# Shaping a nanobody against a DUF1659 protein

The target is a DUF1659 domain-containing protein from Synergistota, and the sequence used here may be one domain of it. The binding site is a helix and a neighbouring strand, where polar side chains border a hydrophobic patch.

Target sequence: MAAYQPIASRLTLRLQVGADEWGKPKLKSKSIAGVDYSADATDVLTVAQAIAGLLPYNLVEAQKVDTDRVG

Starting nanobody: QWQLVESGGGLVQAGGSLRLSCTASGFTGRIYYEGWYRQTAGNEREWVAAIISSGSTFYADSVKGRFTISRDNAKNTVYLQMNSLKPEDTAVYYCAAARDSEDVLSPSNAYWGQGTPVTVSS

The two are predicted to dock like this:
Amino acid sequence: MAAYQPIASRLTLRLQVGADEWGKPKLKSKSIAGVDYSADATDVLTVAQAIAGLLPYNLVEAQKVDTDRVG
Amino acid sequence: QWQLVESGGGLVQAGGSLRLSCTASGFTGRIYYEGWYRQTAGNEREWVAAIISSGSTFYADSVKGRFTISRDNAKNTVYLQMNSLKPEDTAVYYCAAARDSEDVLSPSNAYWGQGTPVTVSS
């Protein structure tokens, strides 16, 4: 009987930190490890927005990345 | 007047521990988001850790497993327990708070403390 078993969850934030001399957005990724596998999506989005909004960045998107063992 | 006051910073040897405190005064309601940030001279301020009113906690990768954020609602105080400190953790540490989820979208609605310096010697 096979099942997915959580190993780890992390957030990846894609942030616009500026623009180059041609106006193209400069992007940076920031990672947040150790997120609860079942973390509420609203809390995840809130913390992502707080990280971006309280720093001079624009949040492009937030991703929750889950890693599971199959077994 | 709404104020956040950090304390607990200082000089510590690598491998040591410090506990930072962030006490909110003048607040009559609930604080939705509280976070710790840090900054070294000449560099961008970086996010370190956060706690949401739901109790959810989040940590930057550089501090996960070494730092723990917690909240004492009776004292209106958030703590950052910093263990296994490294010279790279040397910075001025700031706490920030937002009263509700909409306030995190507007920097003018967030509150910042004055900062507490932390120095980790090798």
């Amino acid at each position: 009987m096979a099942a997915y078993q959580p190993i780890a969850s992390r957030l990846t934030l894609r942030l616009q930190v500026g623009a180059d001399e041609w106006g193209k957005p400069k992007l940076k990724s920031k990672s947040i490890a150790g997120v609860d596998y079942s973390a509420d999506a609203t809390d995840v989005l809130t913390v992502a927005q707080a990280i971006a909004g309280l720093l001079p960045y624009n949040l492009v998107e937030a991703q929750k990345v889950d890693t599971d063992r199959v077994g | 007047q709404w104020q956040l006051v950090e304390s607990g910073g200082g000089l510590v040897q690598a491998g040591g521990s410090l506990r930072l405190s962030c006490t909110a005064s003048g607040f009559t309601g609930r604080i939705y988001y509280e976070g710790w940030y840090r900054q070294t001279a000449g560099n961008e301020r970086e996010w370190v850790a956060a706690i949401i009113s739901s109790g959810s906690t989040f940590y930057a990768d550089s501090v996960k497993g070494r730092f723990t954020i917690s909240r004492d609602n009776a004292k209106n105080t958030v703590y950052l327990q910093m263990n296994s400190l490294k010279p790279e953790d040397t910075a001025v540490y700031y706490c920030a708070a937002a009263r509700d989820s909409e306030d995190v979208l507007s920097p003018s609605n967030a509150y910042w403390g004055q900062g507490t310096p932390v120095t980790v010697s090798s």

Residues are numbered sequentially along each chain, with no antibody numbering scheme. All structures and binding effects described here come from computation, not experiment.

The target's helix presents polar Asp43, Thr46 and Gln49 beside nonpolar Val44, Val47, Ala50, Ile51 and Leu54. The nanobody covers it with all three CDR loops and part of its framework. Each variant is built on the current lead, initially the starting nanobody, and compared with it.

## CDR3 and the aromatic residues of CDR1 and CDR2

Leu105Pro replaces a CDR3 leucine that rests against the target's Gln49. Predicted binding is essentially unchanged, so the starting design stays. The proline lies against target Ala50 instead, perhaps offsetting losses elsewhere, including the hydrogen bond from binder Tyr32 to target Thr46.

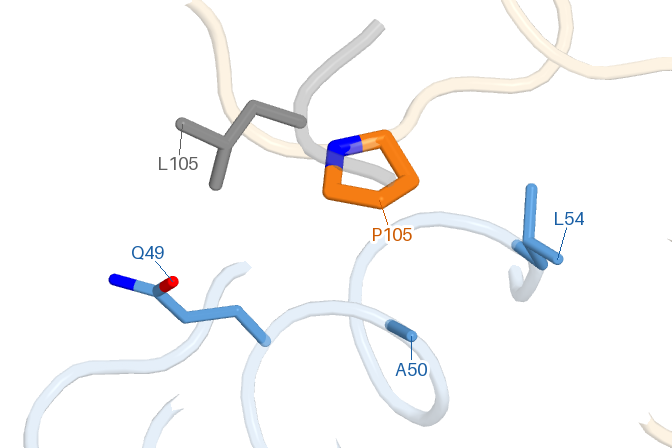
Leu105Pro, with the old side chain in gray, the new one in orange, and target Gln49, Ala50 and Leu54 in blue. These views use one predicted model apiece and draw its polar contacts as dashes; the discussion ignores those that don't recur across predictions.

Tyr33Leu and Phe58Tyr come together. In CDR1, Tyr33 touches target Ala50, while in CDR2, Phe58 sits among target Val35, Asp43, Val44 and Val47. Predicted affinity falls sharply, and the pair is dropped. The variant cannot be placed reliably on the target, and this comparison cannot say which mutation is responsible.

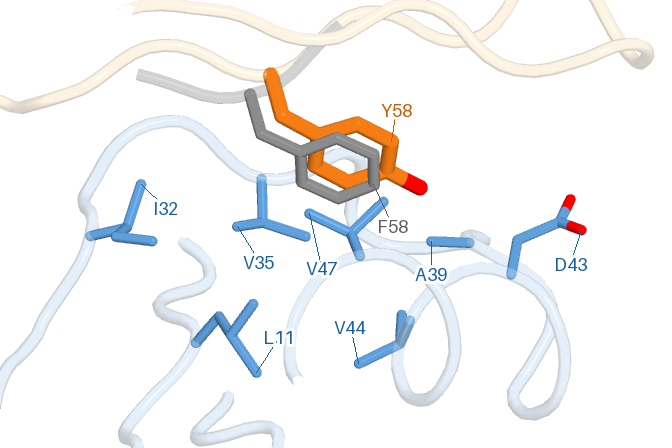
Phe58Tyr among target residues including Val35, Asp43, Val44 and Val47.

Val104Pro alters a CDR3 residue in contact with target Ala50. The variant is about level by the score and is not kept. It docks differently, with Pro104 just grazing target Arg14 and Leu27, so a similar result need not mean a similar interface.

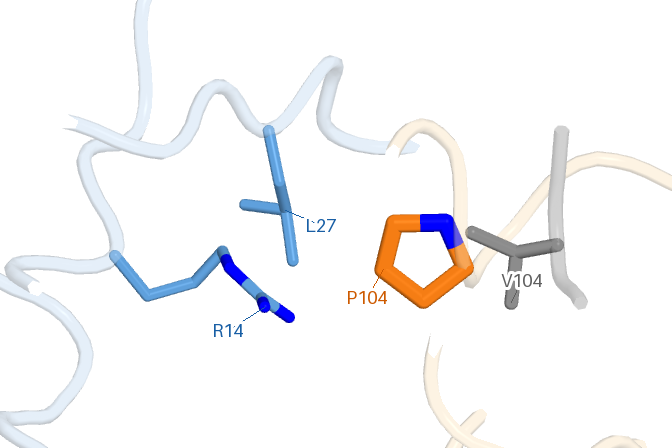
Val104Pro near target Arg14 and Leu27, with the old binder laid onto the new pose.

Ala110Met lengthens a CDR3 side chain that only brushes target Leu54. Predicted binding is greatly improved, and this variant becomes the current lead. Met110 makes no lasting contact with the target. Elsewhere, binder Ser101 now meets target Thr46, while binder Asp61 loses its salt bridge to target Arg10 and its packing against Ala33. These contacts do not readily explain the gain, though an indirect effect on loop shape is possible.

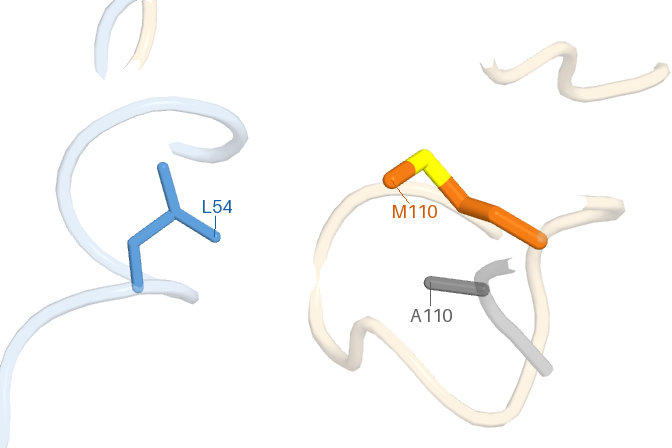
Ala110Met beside target Leu54.

Tyr59Phe removes the hydroxyl from a CDR2 residue that scarcely reaches target Ile32. Predicted affinity holds steady, and Tyr59 stays. The phenylalanine is just as peripheral, suggesting that the hydroxyl contributes little.

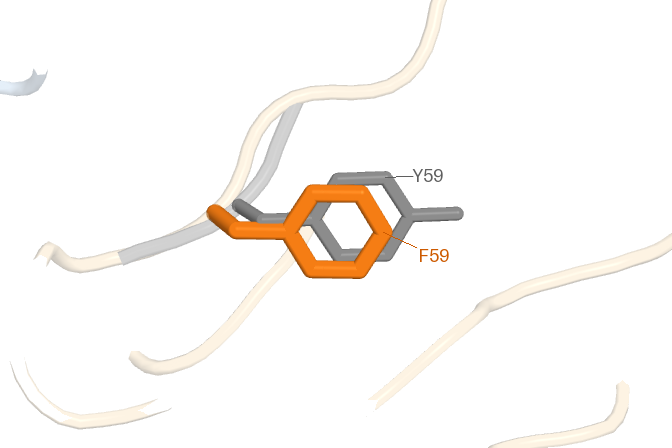
Tyr59Phe, with no target residue close enough to be drawn.

## The polar side of the helix

Tyr32Asp and Ser56Lys introduce opposite charges. In the current lead, Tyr32 of CDR1 hydrogen-bonds to target Asp43 and Thr46 and leans on the latter, while Ser56 of CDR2 lightly touches Asp43. The pair is predicted to weaken binding severely and is discarded. No dependable bound arrangement emerges. Repulsion between the new aspartate and target Asp43 is plausible, but the longer lysine could also interfere.

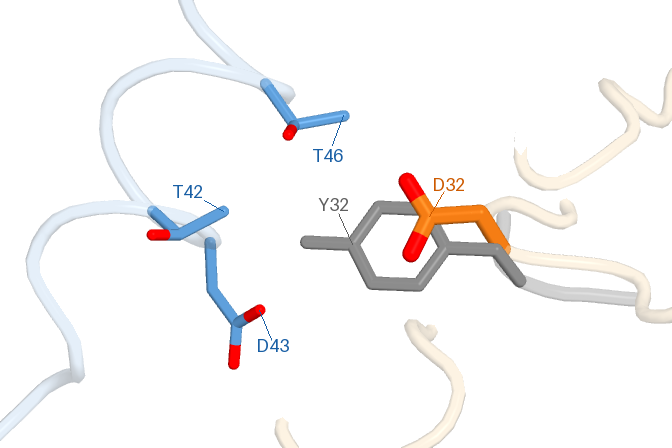
Tyr32Asp near target Thr42, Asp43 and Thr46, with the variant laid onto the earlier design's pose.

Ser101Asn enlarges the CDR3 serine lying against target Thr46. Predicted binding is about the same, and the serine is retained. The asparagine finds no stable partner on the target, which suggests that this contact is dispensable in the current lead.

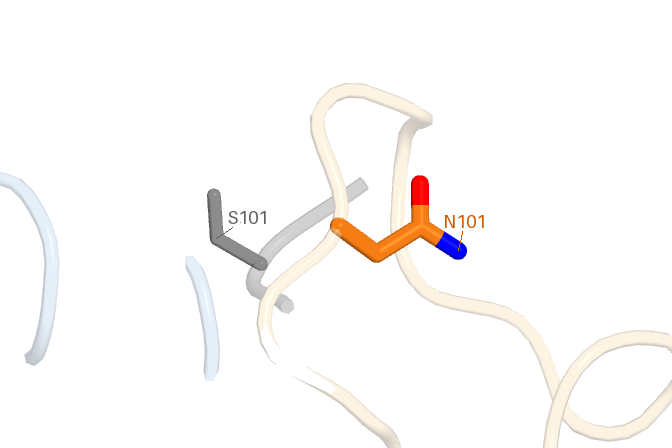
Ser101Asn, with the old binder laid onto the new pose and no target residue near enough to draw.

Leu105Asn puts an amide where the CDR3 leucine meets target Gln49. Predicted affinity falls, so Leu105 stays. The asparagine does hydrogen-bond to Gln49, but such a bond competes with water and may not repay the loss of the leucine's packing.

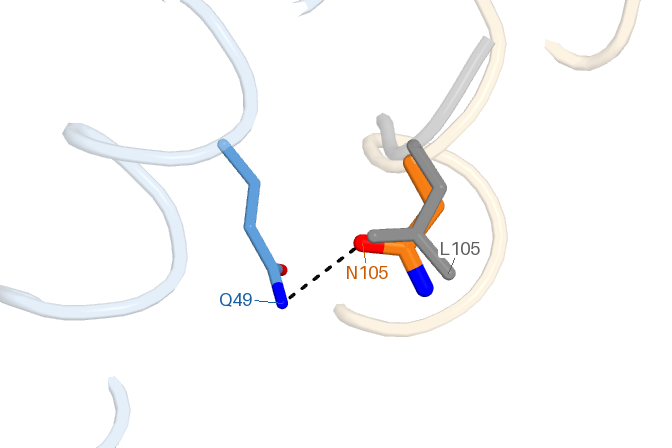
Leu105Asn beside target Gln49.

## Where CDR1 and CDR2 meet the helix

Ile52Tyr places a ring at a CDR2 position that presses against target Asp43. The variant is far inferior by the score and is set aside. It has no convincing docked structure, possibly because tyrosine is too large for the space beside the helix.

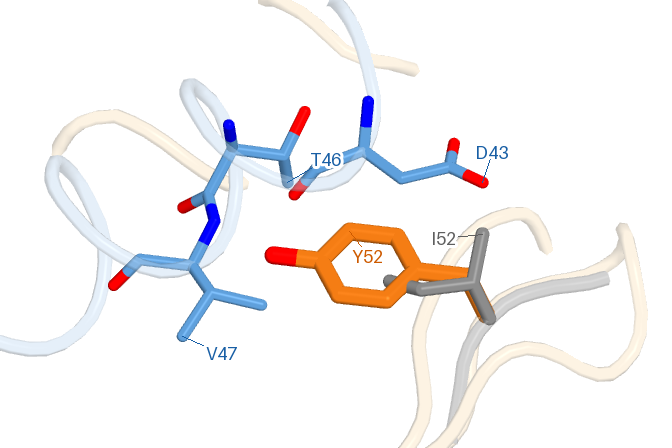
Ile52Tyr near target Asp43, Thr46 and Val47, with the variant superimposed on the earlier pose.

Tyr32Phe removes the hydroxyl from the binder tyrosine that bonds to target Asp43 and Thr46, and Phe58Ile simultaneously removes the ring lodged among target Val35, Asp43, Val44 and Val47. Predicted binding is greatly reduced, and neither mutation is kept. The complex is too uncertain to assign contacts. Lost hydrogen bonding, poorer hydrophobic fit or both could be responsible.

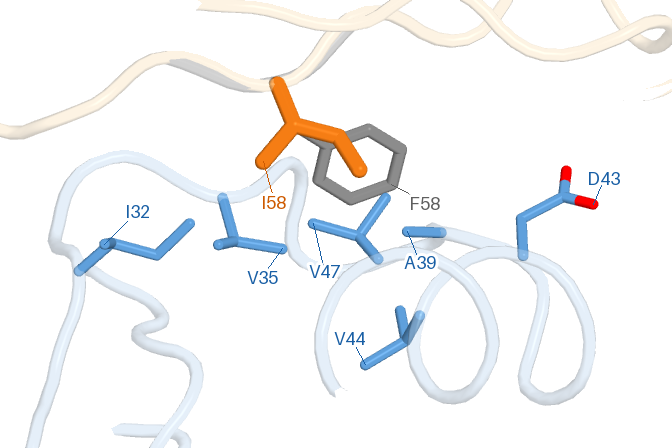
Phe58Ile near target Val35, Asp43, Val44 and Val47, with the variant superimposed on the earlier pose.

Tyr33Asp puts a charge on the binder residue facing target Ala50, while Phe58Trp enlarges the ring against target Asp43 and the valines. Predicted affinity drops steeply, leaving the current lead in place. The nanobody docks differently, with Asp33 forming a salt bridge to target Arg14 and Trp58 meeting target Gln16, Pro25, Leu27 and Val60. The original site may accommodate the charge or the bulk poorly.

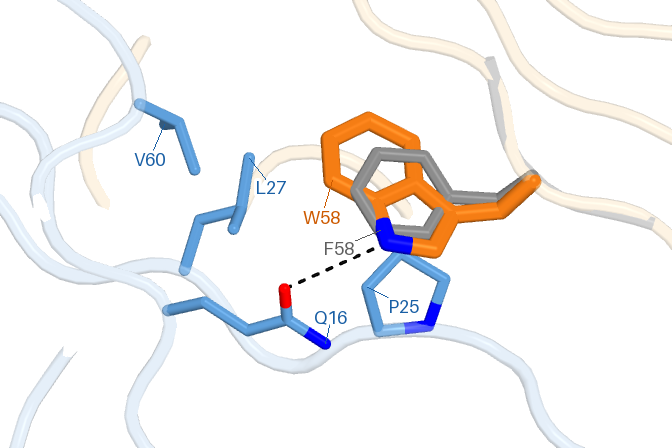
Phe58Trp with target Gln16, Pro25, Leu27 and Val60, the old binder laid onto the new pose.

Ile52Asn swaps the CDR2 isoleucine beside target Asp43 for a polar residue of similar size. It is predicted to weaken binding greatly and is not adopted. No reliable placement is found. Together with the tyrosine result, this suggests that the position needs both compactness and nonpolar character.

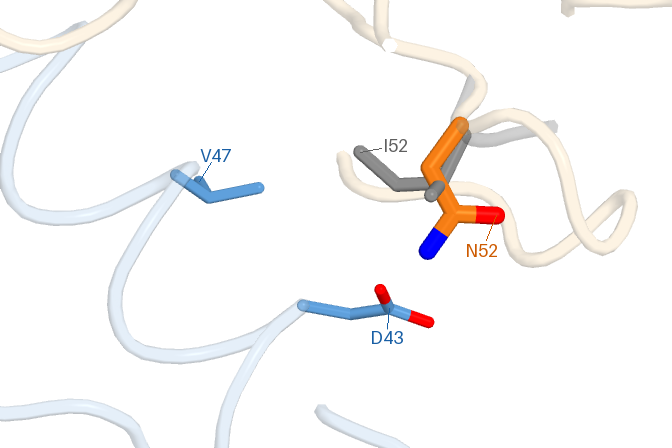
Ile52Asn near target Asp43 and Val47, with the variant overlaid on the earlier pose.

Tyr33Arg and Ile52Val change the binder residues touching target Ala50 and Asp43, respectively. By the score the pair is far inferior, and it is dropped. Its binding geometry is unresolved. Arginine may suit the nonpolar alanine poorly and valine may leave a gap, but their effects cannot be separated.

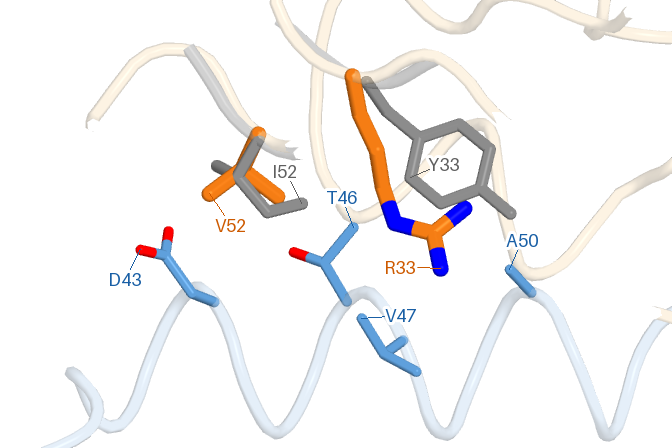
Tyr33Arg and Ile52Val near target Asp43, Thr46, Val47 and Ala50, with the variant overlaid on the earlier pose.

## Around the target's Asp43

Tyr32Arg replaces the CDR1 tyrosine bonded to target Asp43 and Thr46, and Glu102Arg reverses the charge of a CDR3 residue with no persistent target contact. Predicted affinity rises, and both mutations join Met110 in the current lead. Arg32 forms a salt bridge with Asp43. Binder Ser56 gains a hydrogen bond to the same aspartate, and binder Ile52 gains packing against target Thr46 and Val47. The salt bridge is an appealing explanation, but Arg102, though also without a steady contact, could contribute through overall charge.

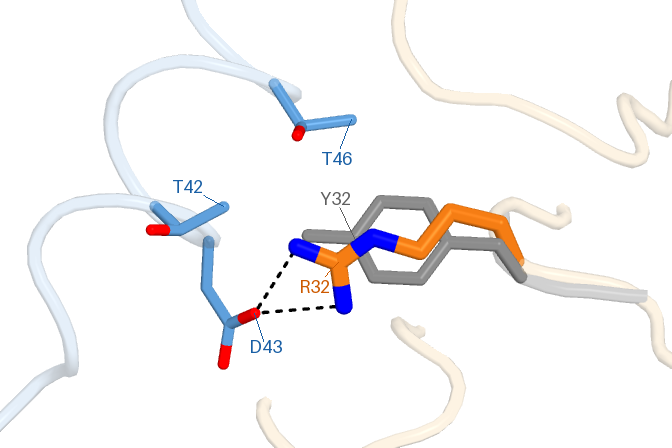
Tyr32Arg beside target Thr42, Asp43 and Thr46.

Ser54Asn and Phe58Met both lie in CDR2, where the serine hydrogen-bonds to target Asp43 and the phenylalanine spans target Val35, Asp43, Val44 and Val47. Predicted binding is sharply reduced, so both original residues stay. Asn54 preserves the hydrogen bond, whereas Met58 reaches only Val44 and Val47. A flexible chain may cover this patch less well than a ring, although a cost from the asparagine is not excluded.

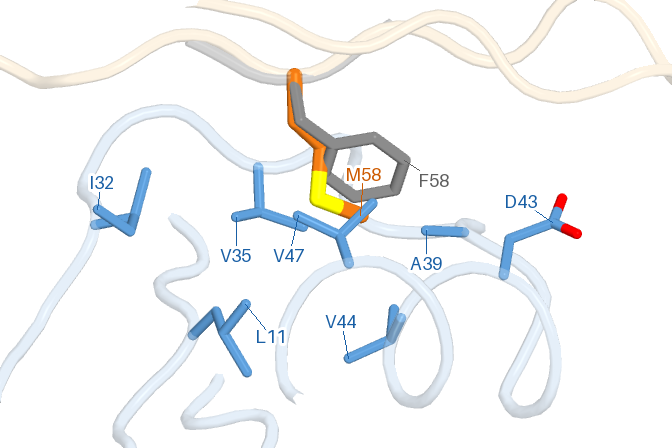
Phe58Met among target residues including Val35, Asp43, Val44 and Val47.

## The target's Ala50 and the valine patch

Tyr33Trp enlarges the CDR1 ring that now rests on target Thr46 and Ala50. Predicted affinity falls a long way, and the tyrosine is kept. The variant has no trustworthy bound structure, and the larger indole may simply not fit against the helix.

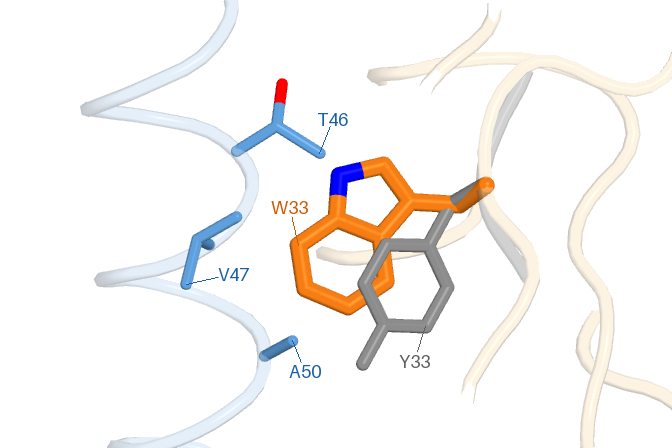
Tyr33Trp near target Thr46, Val47 and Ala50, with the variant laid onto the earlier pose.

Glu34Met changes a CDR1 residue with no regular target contact, and Val104Pro accompanies it in CDR3, where the valine now covers target Thr46, Gln49 and Ala50. Predicted binding is reduced, and the pair is not carried forward. Met34 also lacks a steady contact, and Pro104 only skims Gln49. Binder Leu105 gains a backbone hydrogen bond to Gln49 and contact with Ala50, but binder Arg32 loses its salt bridge and Ser101 its hold on Thr46. Those losses probably outweigh the gains, though neither mutation can be singled out.

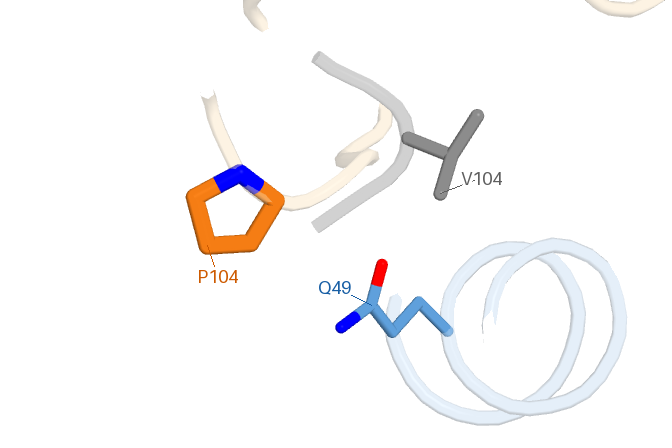
Val104Pro near target Gln49, with the old binder laid onto the new pose.

Phe58Tyr, this time alone, adds a hydroxyl to the CDR2 ring against target Val35, Asp43, Val44 and Val47. Predicted binding is practically unchanged, and Phe58 remains. The tyrosine contacts target Ile32, Val35 and Val47, so either ring appears to suit the patch. This points toward Tyr33Leu as the costly half of the earlier pair, although that pair was made in a different lead.

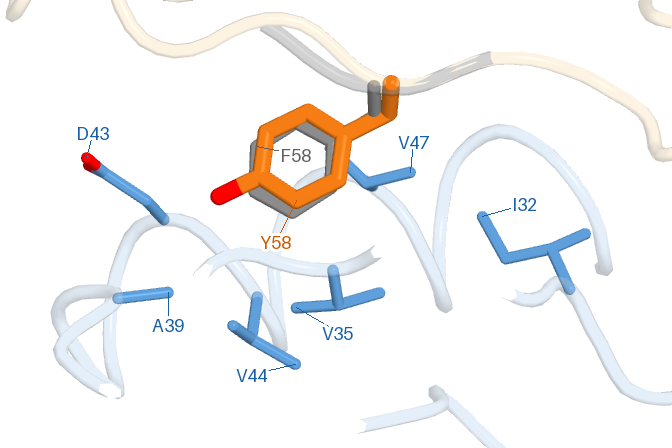
Phe58Tyr among target residues including Ile32, Val35 and Val47.

## The interface as a whole

The best design carries Tyr32Arg, Glu102Arg and Ala110Met. Its predicted binding is greatly improved over the starting nanobody, and its interface is modelled with confidence.

Final nanobody: QWQLVESGGGLVQAGGSLRLSCTASGFTGRIRYEGWYRQTAGNEREWVAAIISSGSTFYADSVKGRFTISRDNAKNTVYLQMNSLKPEDTAVYYCAAARDSRDVLSPSNMYWGQGTPVTVSS

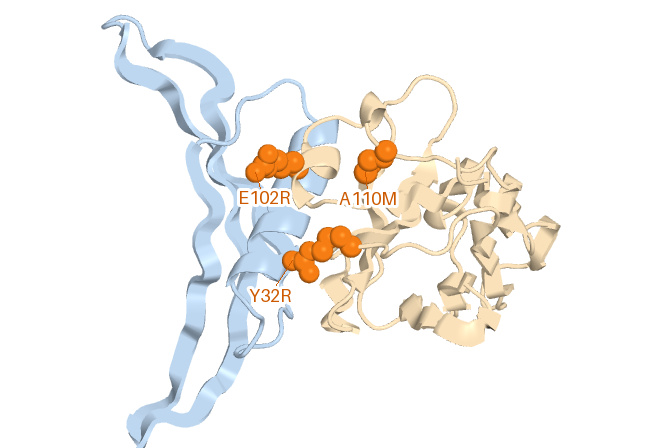
The final complex, with the target in pale blue, the binder in pale orange and the side chains that differ from the start as orange spheres.

The predictions favor a binder that surrounds target Asp43 with complementary groups: a positive side chain at binder position 32 and small hydrogen-bond donors at 54 and 56. Beside these, they favor a compact hydrophobic isoleucine at 52, phenylalanine or tyrosine at 58 over the target's valines, and tyrosine at 33 against target Thr46 and Ala50.

In CDR3, nonpolar Val104, Leu105 and Pro107 follow the target helix from Thr46 to Gly53. The predictions also favor methionine at 110 and, as tested alongside Arg32, arginine at 102, although neither holds a steady target contact. The framework, which is never varied here, completes the modelled interface: Trp47 and Tyr37 cover hydrophobic target residues, while Asp61 and Lys64 hydrogen-bond to the backbone of target Ala33 and Gly34.

The clearest changes to avoid in the binder are a bulky ring or polar amide at 52, tryptophan at 33 and asparagine at 105. Aspartate or phenylalanine at 32, leucine or a charge at 33, and isoleucine, methionine or tryptophan at 58 also appear in variants with much weaker predicted binding, but always with a second mutation, so the case against each is less certain.